The site on this Corynebacterium YCII-related domain-containing protein posed a problem of charge and packing. It was largely helical and crowded with glutamates, with small nonpolar side chains and a pair of arginines among them. A binder had to cover the nonpolar surface without stripping water from charged groups and leaving them unpaired.

Target sequence: MTYFAVLYTYNPDSEKVAEVRTVHREFIANLHAEGKIVGSGPFVDGDGGALIVIKLEEGSNLVDAETLMNNDPFHVENVLDNRVIRSWNPVTKDF

The starting design was a helical minibinder of 84 residues: SAERRLIVLAEFIARFFPPHGEDALAVARKGLETGDPEKGIRILYRAMKLVRKYDPGLFARLVAAAERGEISPEERAALERILQ

Modelled complex:
């Protein structure tokens, strides 16, 4: 498996993020059902944002991860202040 | 009151649109905790319109189930506004 860390930046008090969260969670649930989610959730430190760790087929690259995550309603509805996607090697893991 | 309307709307969503119930109740809780139930109400109506946009088949099935159910006049008004 090839892993990617997806980091979202958004205001924790954003009305637009709150409006889109439900359909975003449907998108994440669908990916999880497809076996593509290692973990997903918002940061709880008060600064907003989220971490989503995805897993794709061996040989997948950054463009594949970007193409997949372009379907996220958070991205489609343009409610994120920023998105960073990085290849990730889980050297030590419980999953 | 706006607080009551927020609670009724969130509980209606939780009852008849259960995949979205936890998010709806969280929005309601935050609106009550911050003293801004009108913001919570706006968020919930806009969220349900997005559900219709992204999952129209599910949305239609859940609306049909709610219309067959016994719902209060206040719940009926919420449904009608969601459908606008």
């Amino acid at each position: 498996m090839t892993y990617f860390a997806v980091l979202y930046t958004y205001n924790p008090d954003s009305e637009k993020v709150a409006e889109v969260r439900t359909v975003h969670r449907e998108f994440i649930a669908n990916l999880h059902a497809e076996g593509k989610i290692v973990g997903s959730g918002p940061f709880v430190d008060g600064d907003g944002g989220a971490l989503i760790v995805i897993k794709l087929e061996e040989g997948s690259n950054l463009v594949d991860a970007e193409t997949l995550m372009n379907n996220d309603p958070f991205h489609v509805e343009n409610v994120l202040d920023n998105r960073v996607i990085r290849s990730w090697n889980p050297v030590t893991k419980d999953f | 009151s706006a607080e009551r309307r927020l609670i009724v709307l969130a509980e209606f969503i939780a009852r008849f649109f259960p995949p979205h119930g936890e998010d709806a109740l969280a929005v309601a809780r935050k609106g009550l905790e911050t003293g801004d139930p009108e913001k919570g109400i706006r968020i919930l109506y806009r969220a349900m319109k997005l559900v219709r946009k992204y999952d129209p088949g599910l949305f239609a099935r859940l609306v049909a189930a709610a219309e067959r159910g016994e719902i209060s006049p206040e719940e009926r008004a919420a449904l009608e506004r969601i459908l606008q």

All structures and changes in binding described here came from computation, and none was measured.

## Variant 1: F16Y, D55N, E67K

Together, F16Y, D55N and E67K outperformed the starting design in silico. In a binder loop, Asp55 had held a negative charge near the target's Glu26, whereas neutral Asn55 hydrogen-bonded to it. The binder's His20 and Asp23 also gained contacts with target Thr22. Binder positions 16 (helix 1) and 67 (helix 4) made no lasting contact before or after, so relief of repulsion was the likeliest explanation, although D55N was never tested alone. All three edits were carried forward as the running best.

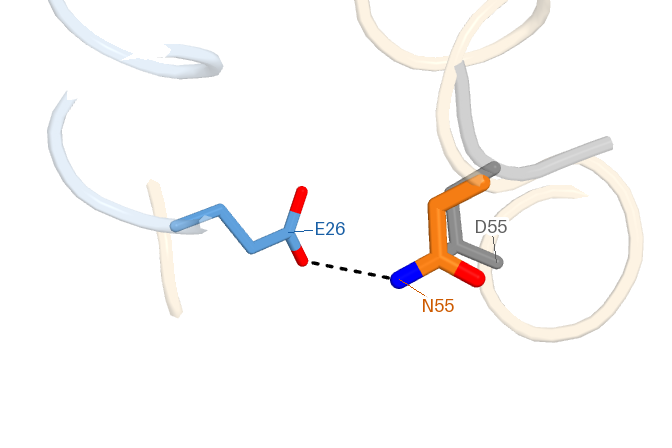
D55N beside target Glu26, with the old side chain in gray, the new one in orange and the target residue in blue. Only one of the repeated predictions is pictured each time, with dashes for its possible hydrogen bonds; a bond that most other predictions lack is treated as absent in the text.

## Variant 2: P19I, I43P, Y54K

The combination of P19I, I43P and Y54K was predicted to be strongly deleterious, and no reliable binding pose emerged. The binder's Pro19, in helix 2, had made no persistent contact. On helix 3, Ile43 had rested against target Glu15, Ala18 and Glu19, and Tyr54 against target Val23, Pro73 and Glu77. Lost packing and a proline-distorted helix were both plausible causes.

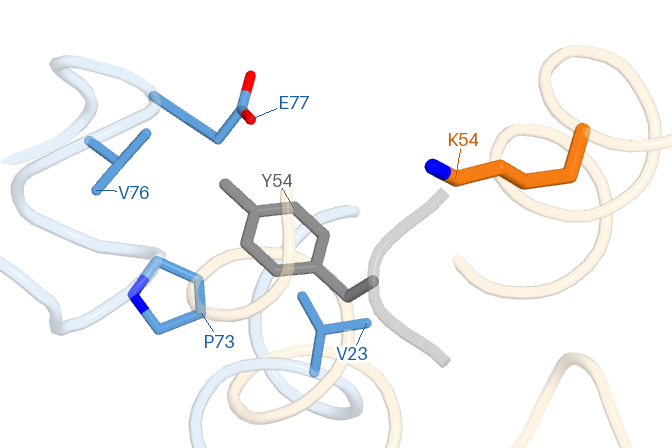
Y54K, overlaid on the earlier design's pose, with target Val23, Pro73, Val76 and Glu77.

## Variant 3: Y54V

Y54V alone underperformed the running best by a wide margin in silico. Valine still touched target Val23 but lost the tyrosine's packing against Pro73 and Glu77 and its hydrogen bond to Glu77. The binder's Asp23 and Leu50 lost contacts too. The position appeared to need the ring's reach, and perhaps its hydroxyl.

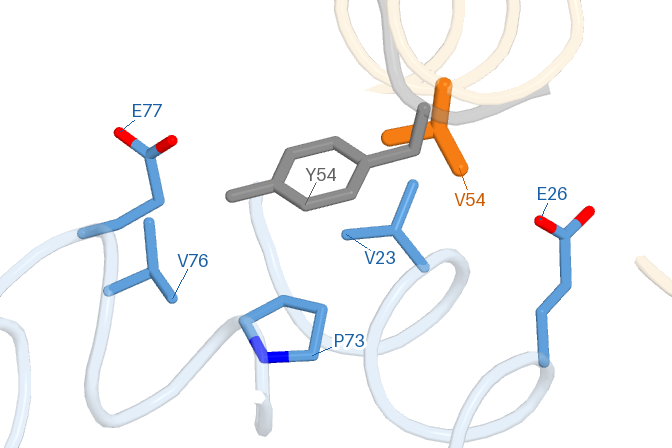
Y54V with target Val23, Glu26, Pro73, Val76 and Glu77.

## Variant 4: A47H

A47H, in binder helix 3, was computed to be highly unfavorable. Alanine had sat against target Glu19, while histidine met Thr22 instead, and the binder's His20 switched its hydrogen bond from target Thr22 to Glu26. The ring was probably too large for the space alanine had occupied.

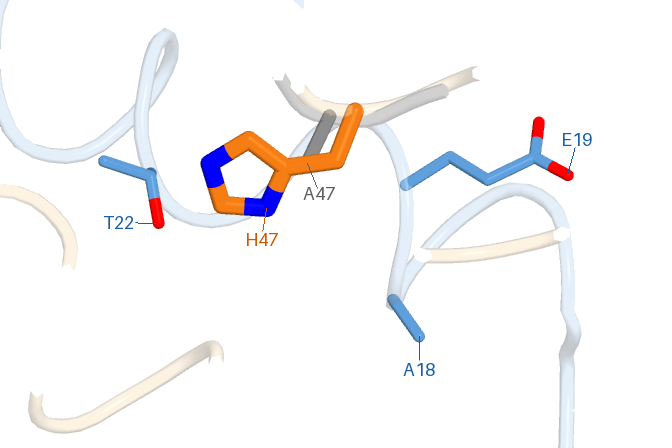
A47H with target Ala18, Glu19 and Thr22.

## Variant 5: R46L, Y54R, N55D

With R46L, Y54R and N55D, the design greatly underperformed in silico and could not be placed on the target with confidence. The edits removed the salt bridges from Arg46, on binder helix 3, to target Glu15 and Glu19, replaced the tyrosine ring, and put an acid back beside target Glu26. Their separate costs could not be resolved.

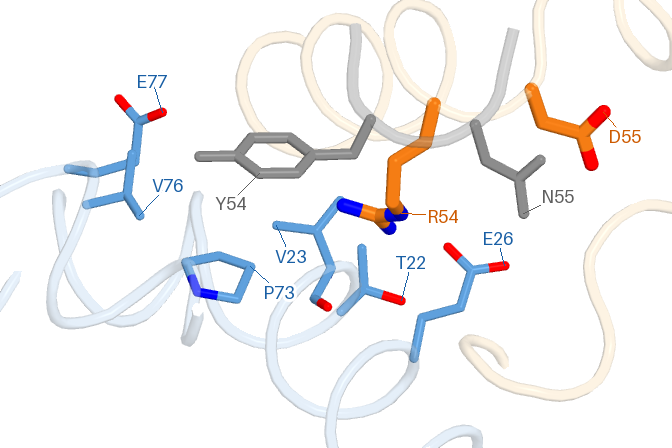
Y54R and N55D, overlaid on the earlier design's pose, with target Thr22, Val23, Glu26, Pro73, Val76 and Glu77.

## Variant 6: R42Q, I43F, Y54S

R42Q, I43F and Y54S, all in binder helix 3, were jointly predicted to be severely deleterious. No dependable complex was obtained. Glutamine lacked the charge behind Arg42's salt bridge to target Glu15, phenylalanine may have crowded the surface where isoleucine had fitted, and serine was probably too short to replace tyrosine.

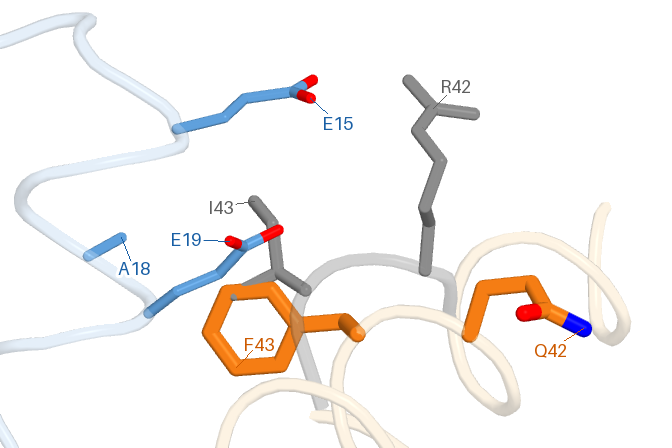
I43F and R42Q with target Glu15, Ala18 and Glu19.

## Variant 7: K53Y

The single edit K53Y was computed to be very unfavorable. Lys53, on binder helix 3, had formed a salt bridge with target Glu77, and tyrosine found no stable partner. The binder's His20 and Asp23 also lost their hydrogen bonds to target Thr22. New contacts elsewhere did not compensate, which suggested that the charge pair helped position the binder.

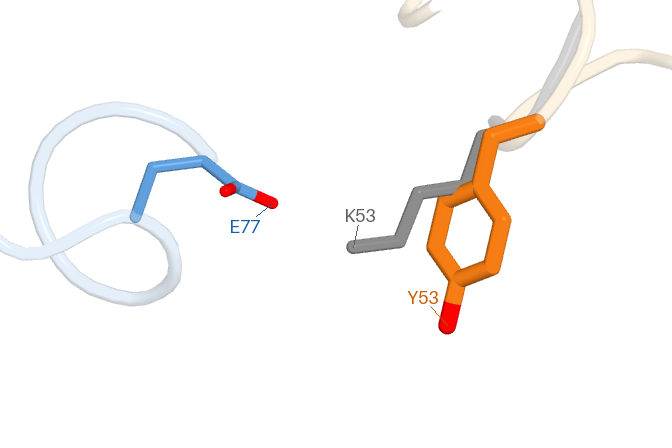
K53Y with target Glu77.

## Variant 8: L50P

L50P heavily underperformed the running best in silico, leaving the binding mode uncertain. The binder's Leu50 had covered target Glu19, Val20 and Val23. Proline offered less nonpolar surface and no backbone amide hydrogen, so it may have disrupted both that packing and helix 3 itself.

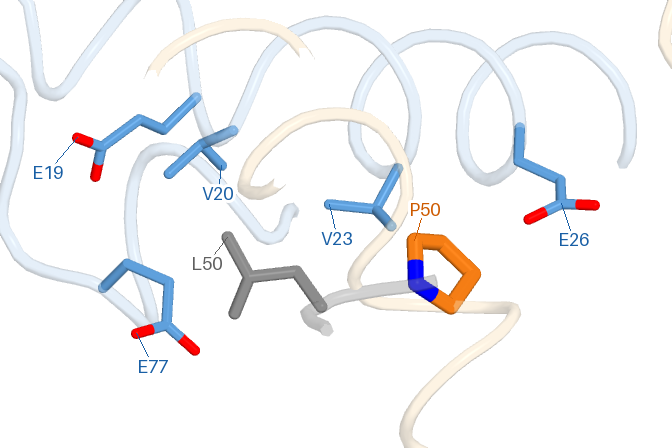
L50P, overlaid on the earlier design's pose, with target Glu19, Val20, Val23, Glu26 and Glu77.

## Variant 9: I43E

I43E was predicted to be strongly deleterious, and no convincing pose was found. Isoleucine had lain against target Ala18 and the flanking Glu15 and Glu19. A carboxylate there would be expected to repel both acids and to be costly to bury.

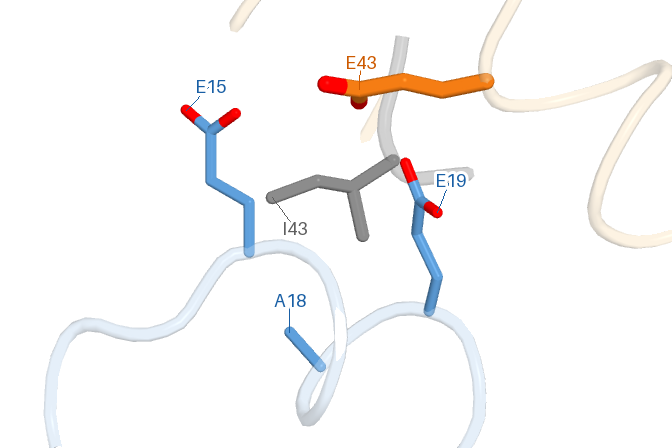
I43E with target Glu15, Ala18 and Glu19.

## Variant 10: D23K

The charge reversal D23K, in binder helix 2, was computed to be highly unfavorable. Aspartate had hydrogen-bonded to target Thr22 and paired with Arg25, whereas lysine only grazed them. Although the site was acidic overall, this edge was basic and probably repelled the added positive charge.

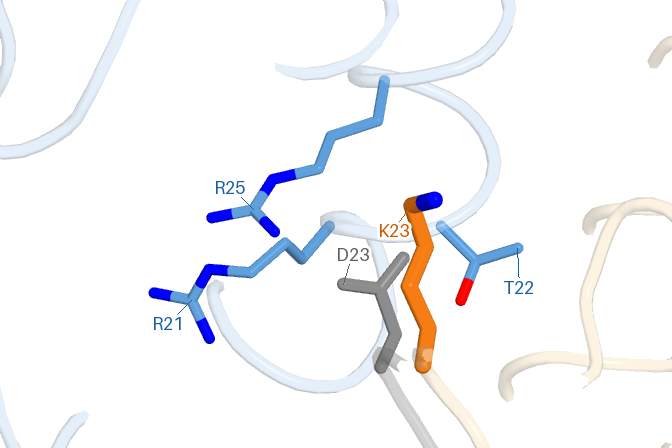
D23K with target Arg21, Thr22 and Arg25.

## Variant 11: I43A

In silico, I43A underperformed by a large margin. Of isoleucine's packing against target Glu15, Ala18 and Glu19, alanine kept only a faint contact with Glu19, and the binder's neighboring Arg42 lost its salt bridge. Since no charge had been introduced, the result implied that isoleucine's bulk mattered in itself.

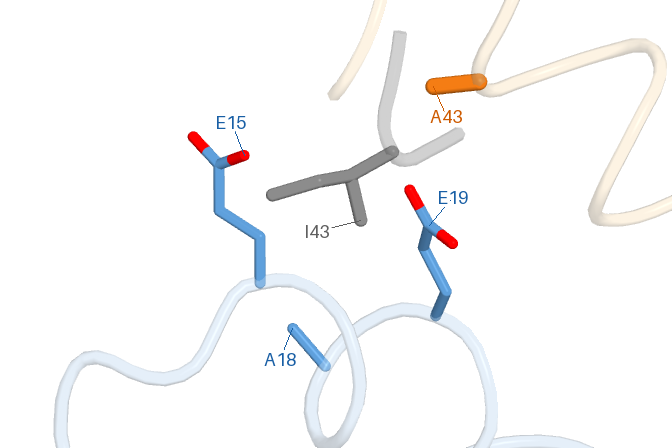
I43A with target Glu15, Ala18 and Glu19.

## Variant 12: H20E, R42F, Y54M

H20E, R42F and Y54M were together computed to be very unfavorable. On binder helix 2, Glu20 kept histidine's packing against target Thr22 and Glu26, but lost the hydrogen bond to Thr22 and brought like charge near Glu26. The binder's Phe42 gave up the salt bridge to target Glu15 and merely brushed Glu19, while Met54 reached target Val23 and Pro73 but not Glu77. Each edit removed a polar interaction, so any could have contributed.

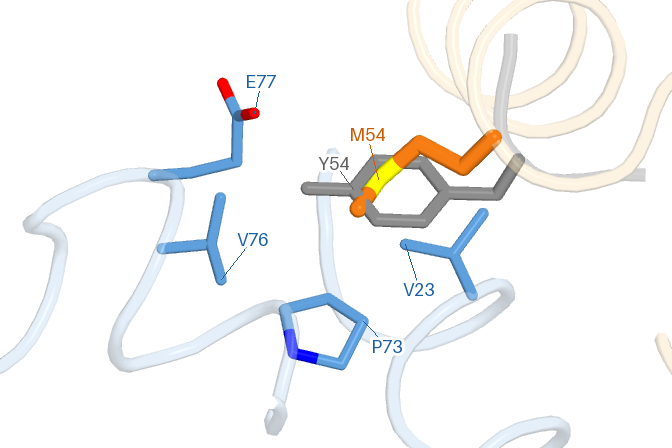
Y54M with target Val23, Pro73, Val76 and Glu77.

## Variant 13: K39F

K39F was predicted to be severely deleterious, with no trustworthy placement on the target. Lys39, on binder helix 3, had leaned against target Glu15. A flexible cation plausibly suited this acidic neighborhood better than an aromatic ring, though that modest contact did not fully explain so large an effect.

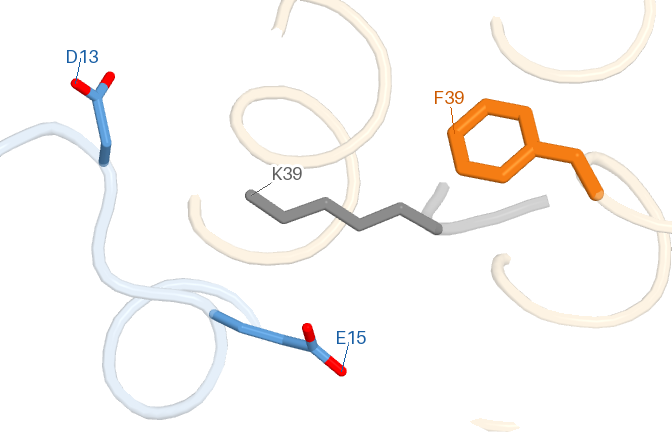
K39F, overlaid on the earlier design's pose, with target Asp13 and Glu15.

## Variant 14: R42D, L50F, L58Y

The variant carrying R42D, L50F and L58Y underperformed the running best in silico. The binder's Asp42 lost the salt bridge to target Glu15, and position 58, in helix 4, made no sustained contact either way. Its Phe50 retained leucine's packing and also reached target Glu77. The charge reversal was a plausible cause, but the effect of phenylalanine alone remained unknown.

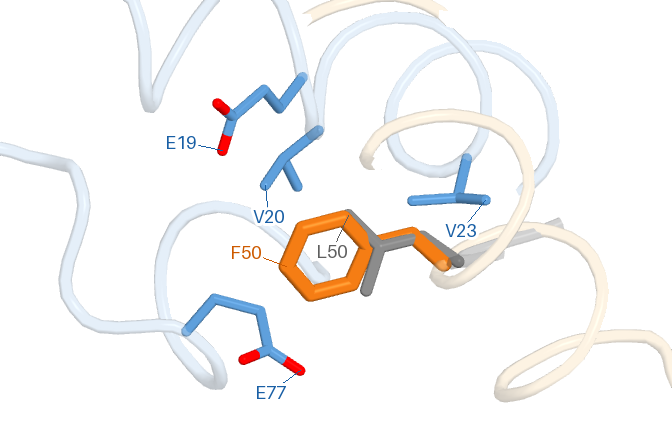
L50F with target Glu19, Val20, Val23 and Glu77.

## Variant 15: K30R, A47V, L58A

Combining K30R, A47V and L58A was computed to be highly unfavorable. Arg30, on binder helix 2, preserved a salt bridge to target Asp13, Val47 still met target Glu19, and Ala58 stayed off the interface. However, the binder's Arg42 lost its bridge to target Glu15, and Ile43 its contact with target Ala18. Valine may have wedged the helices apart, or the smaller Ala58 may have loosened the binder's fold.

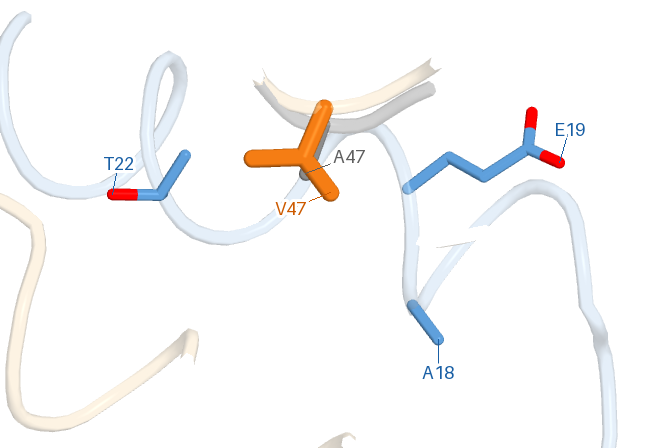
A47V with target Ala18, Glu19 and Thr22.

## Variant 16: L62S

L62S, in binder helix 4, was predicted to be beneficial. Neither leucine nor serine consistently touched the target, and the only contact change noted was that the binder's Val51 no longer lay against target Val23. The contacts did not explain the gain. The edit joined F16Y, D55N and E67K in the running best.

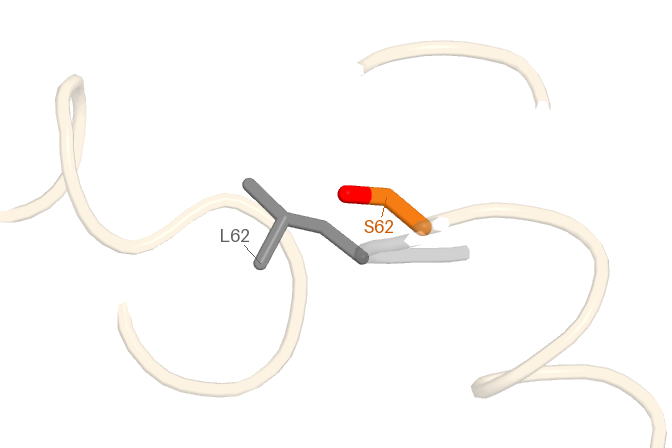
L62S, with no target residue near enough to be drawn.

## Variant 17: K39F

Repeated on the design containing Ser62, K39F again greatly underperformed in silico. With the lysine that had touched target Glu15 replaced, the complex once more lacked a reliable pose. The penalty therefore held in both backgrounds.

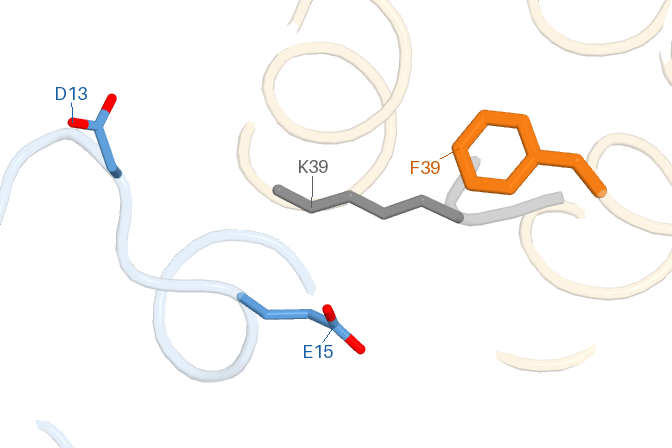
K39F, overlaid on the earlier design's pose, with target Asp13 and Glu15.

## Variant 18: D23E

D23E was predicted to be neutral. The longer acid kept the salt bridge to target Arg25 and added one to Arg21, but gave up the hydrogen bond to Thr22. Set beside D23K, this suggested that charge mattered more here than length. The running best kept Asp23.

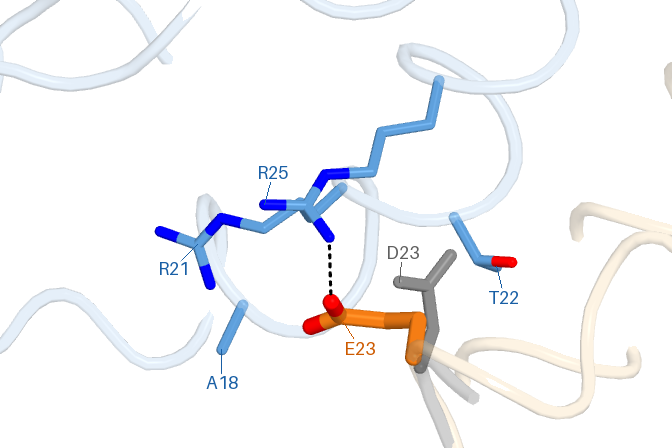
D23E with target Ala18, Arg21, Thr22 and Arg25.

## Variant 19: R42Y

R42Y was computed to be strongly unfavorable, and no well-defined complex resulted. Tyrosine could not reproduce arginine's salt bridge to target Glu15. Made alone, this edit supported what the combined variants had only suggested, that binder position 42 benefited from a positive charge.

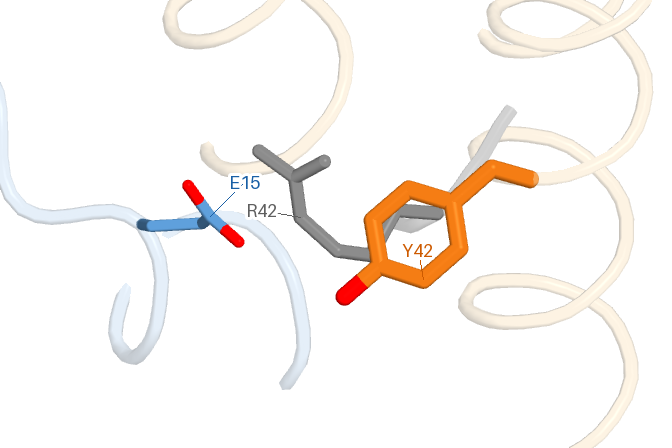
R42Y, overlaid on the earlier design's pose, with target Glu15.

## The overall best design

Variant 16, carrying F16Y, D55N, L62S and E67K, was the overall best. It far outperformed the starting design in silico, and its interface was predicted with confidence.

Final sequence: SAERRLIVLAEFIARYFPPHGEDALAVARKGLETGDPEKGIRILYRAMKLVRKYNPGLFARSVAAAKRGEISPEERAALERILQ

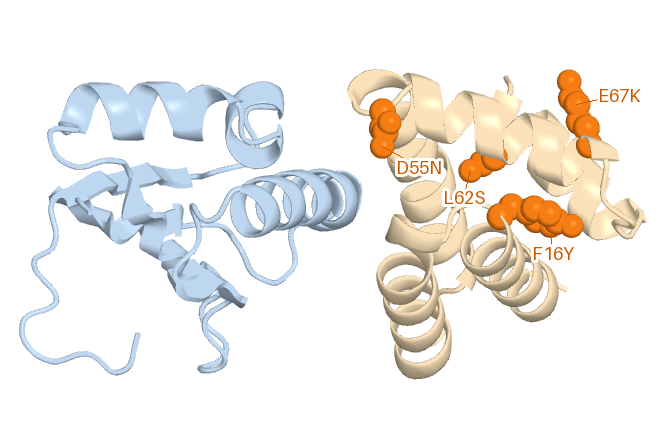
The whole final complex, with the target in pale blue, the binder in pale orange and the side chains that differ from the start as orange spheres.

The predictions favored an interface carried by binder helix 3, with close packing flanked by positive charges. Ile43 supplied nonpolar bulk over target Ala18, small Ala47 fitted against target Glu19, and Leu50 covered target Val20 and Val23. The binder's Tyr54 spanned target Val23 and Pro73 while hydrogen-bonding to Glu77. Around these, Lys39, Arg42, Arg46 and Lys53 faced the target's Glu15, Glu19 and Glu77.

Beyond that helix, the predictions favored an acid at binder position 23 for target Arg25, and polar, nonacidic side chains such as the binder's His20 and Asn55 near target Thr22 and Glu26, though evidence for the latter pair came only from combined edits. On the binder, they disfavored proline in helix 3, smaller side chains at 43 or 54, larger ones at 47, aromatic replacements for the helix 3 cations, and any charge placed against a like charge on the target.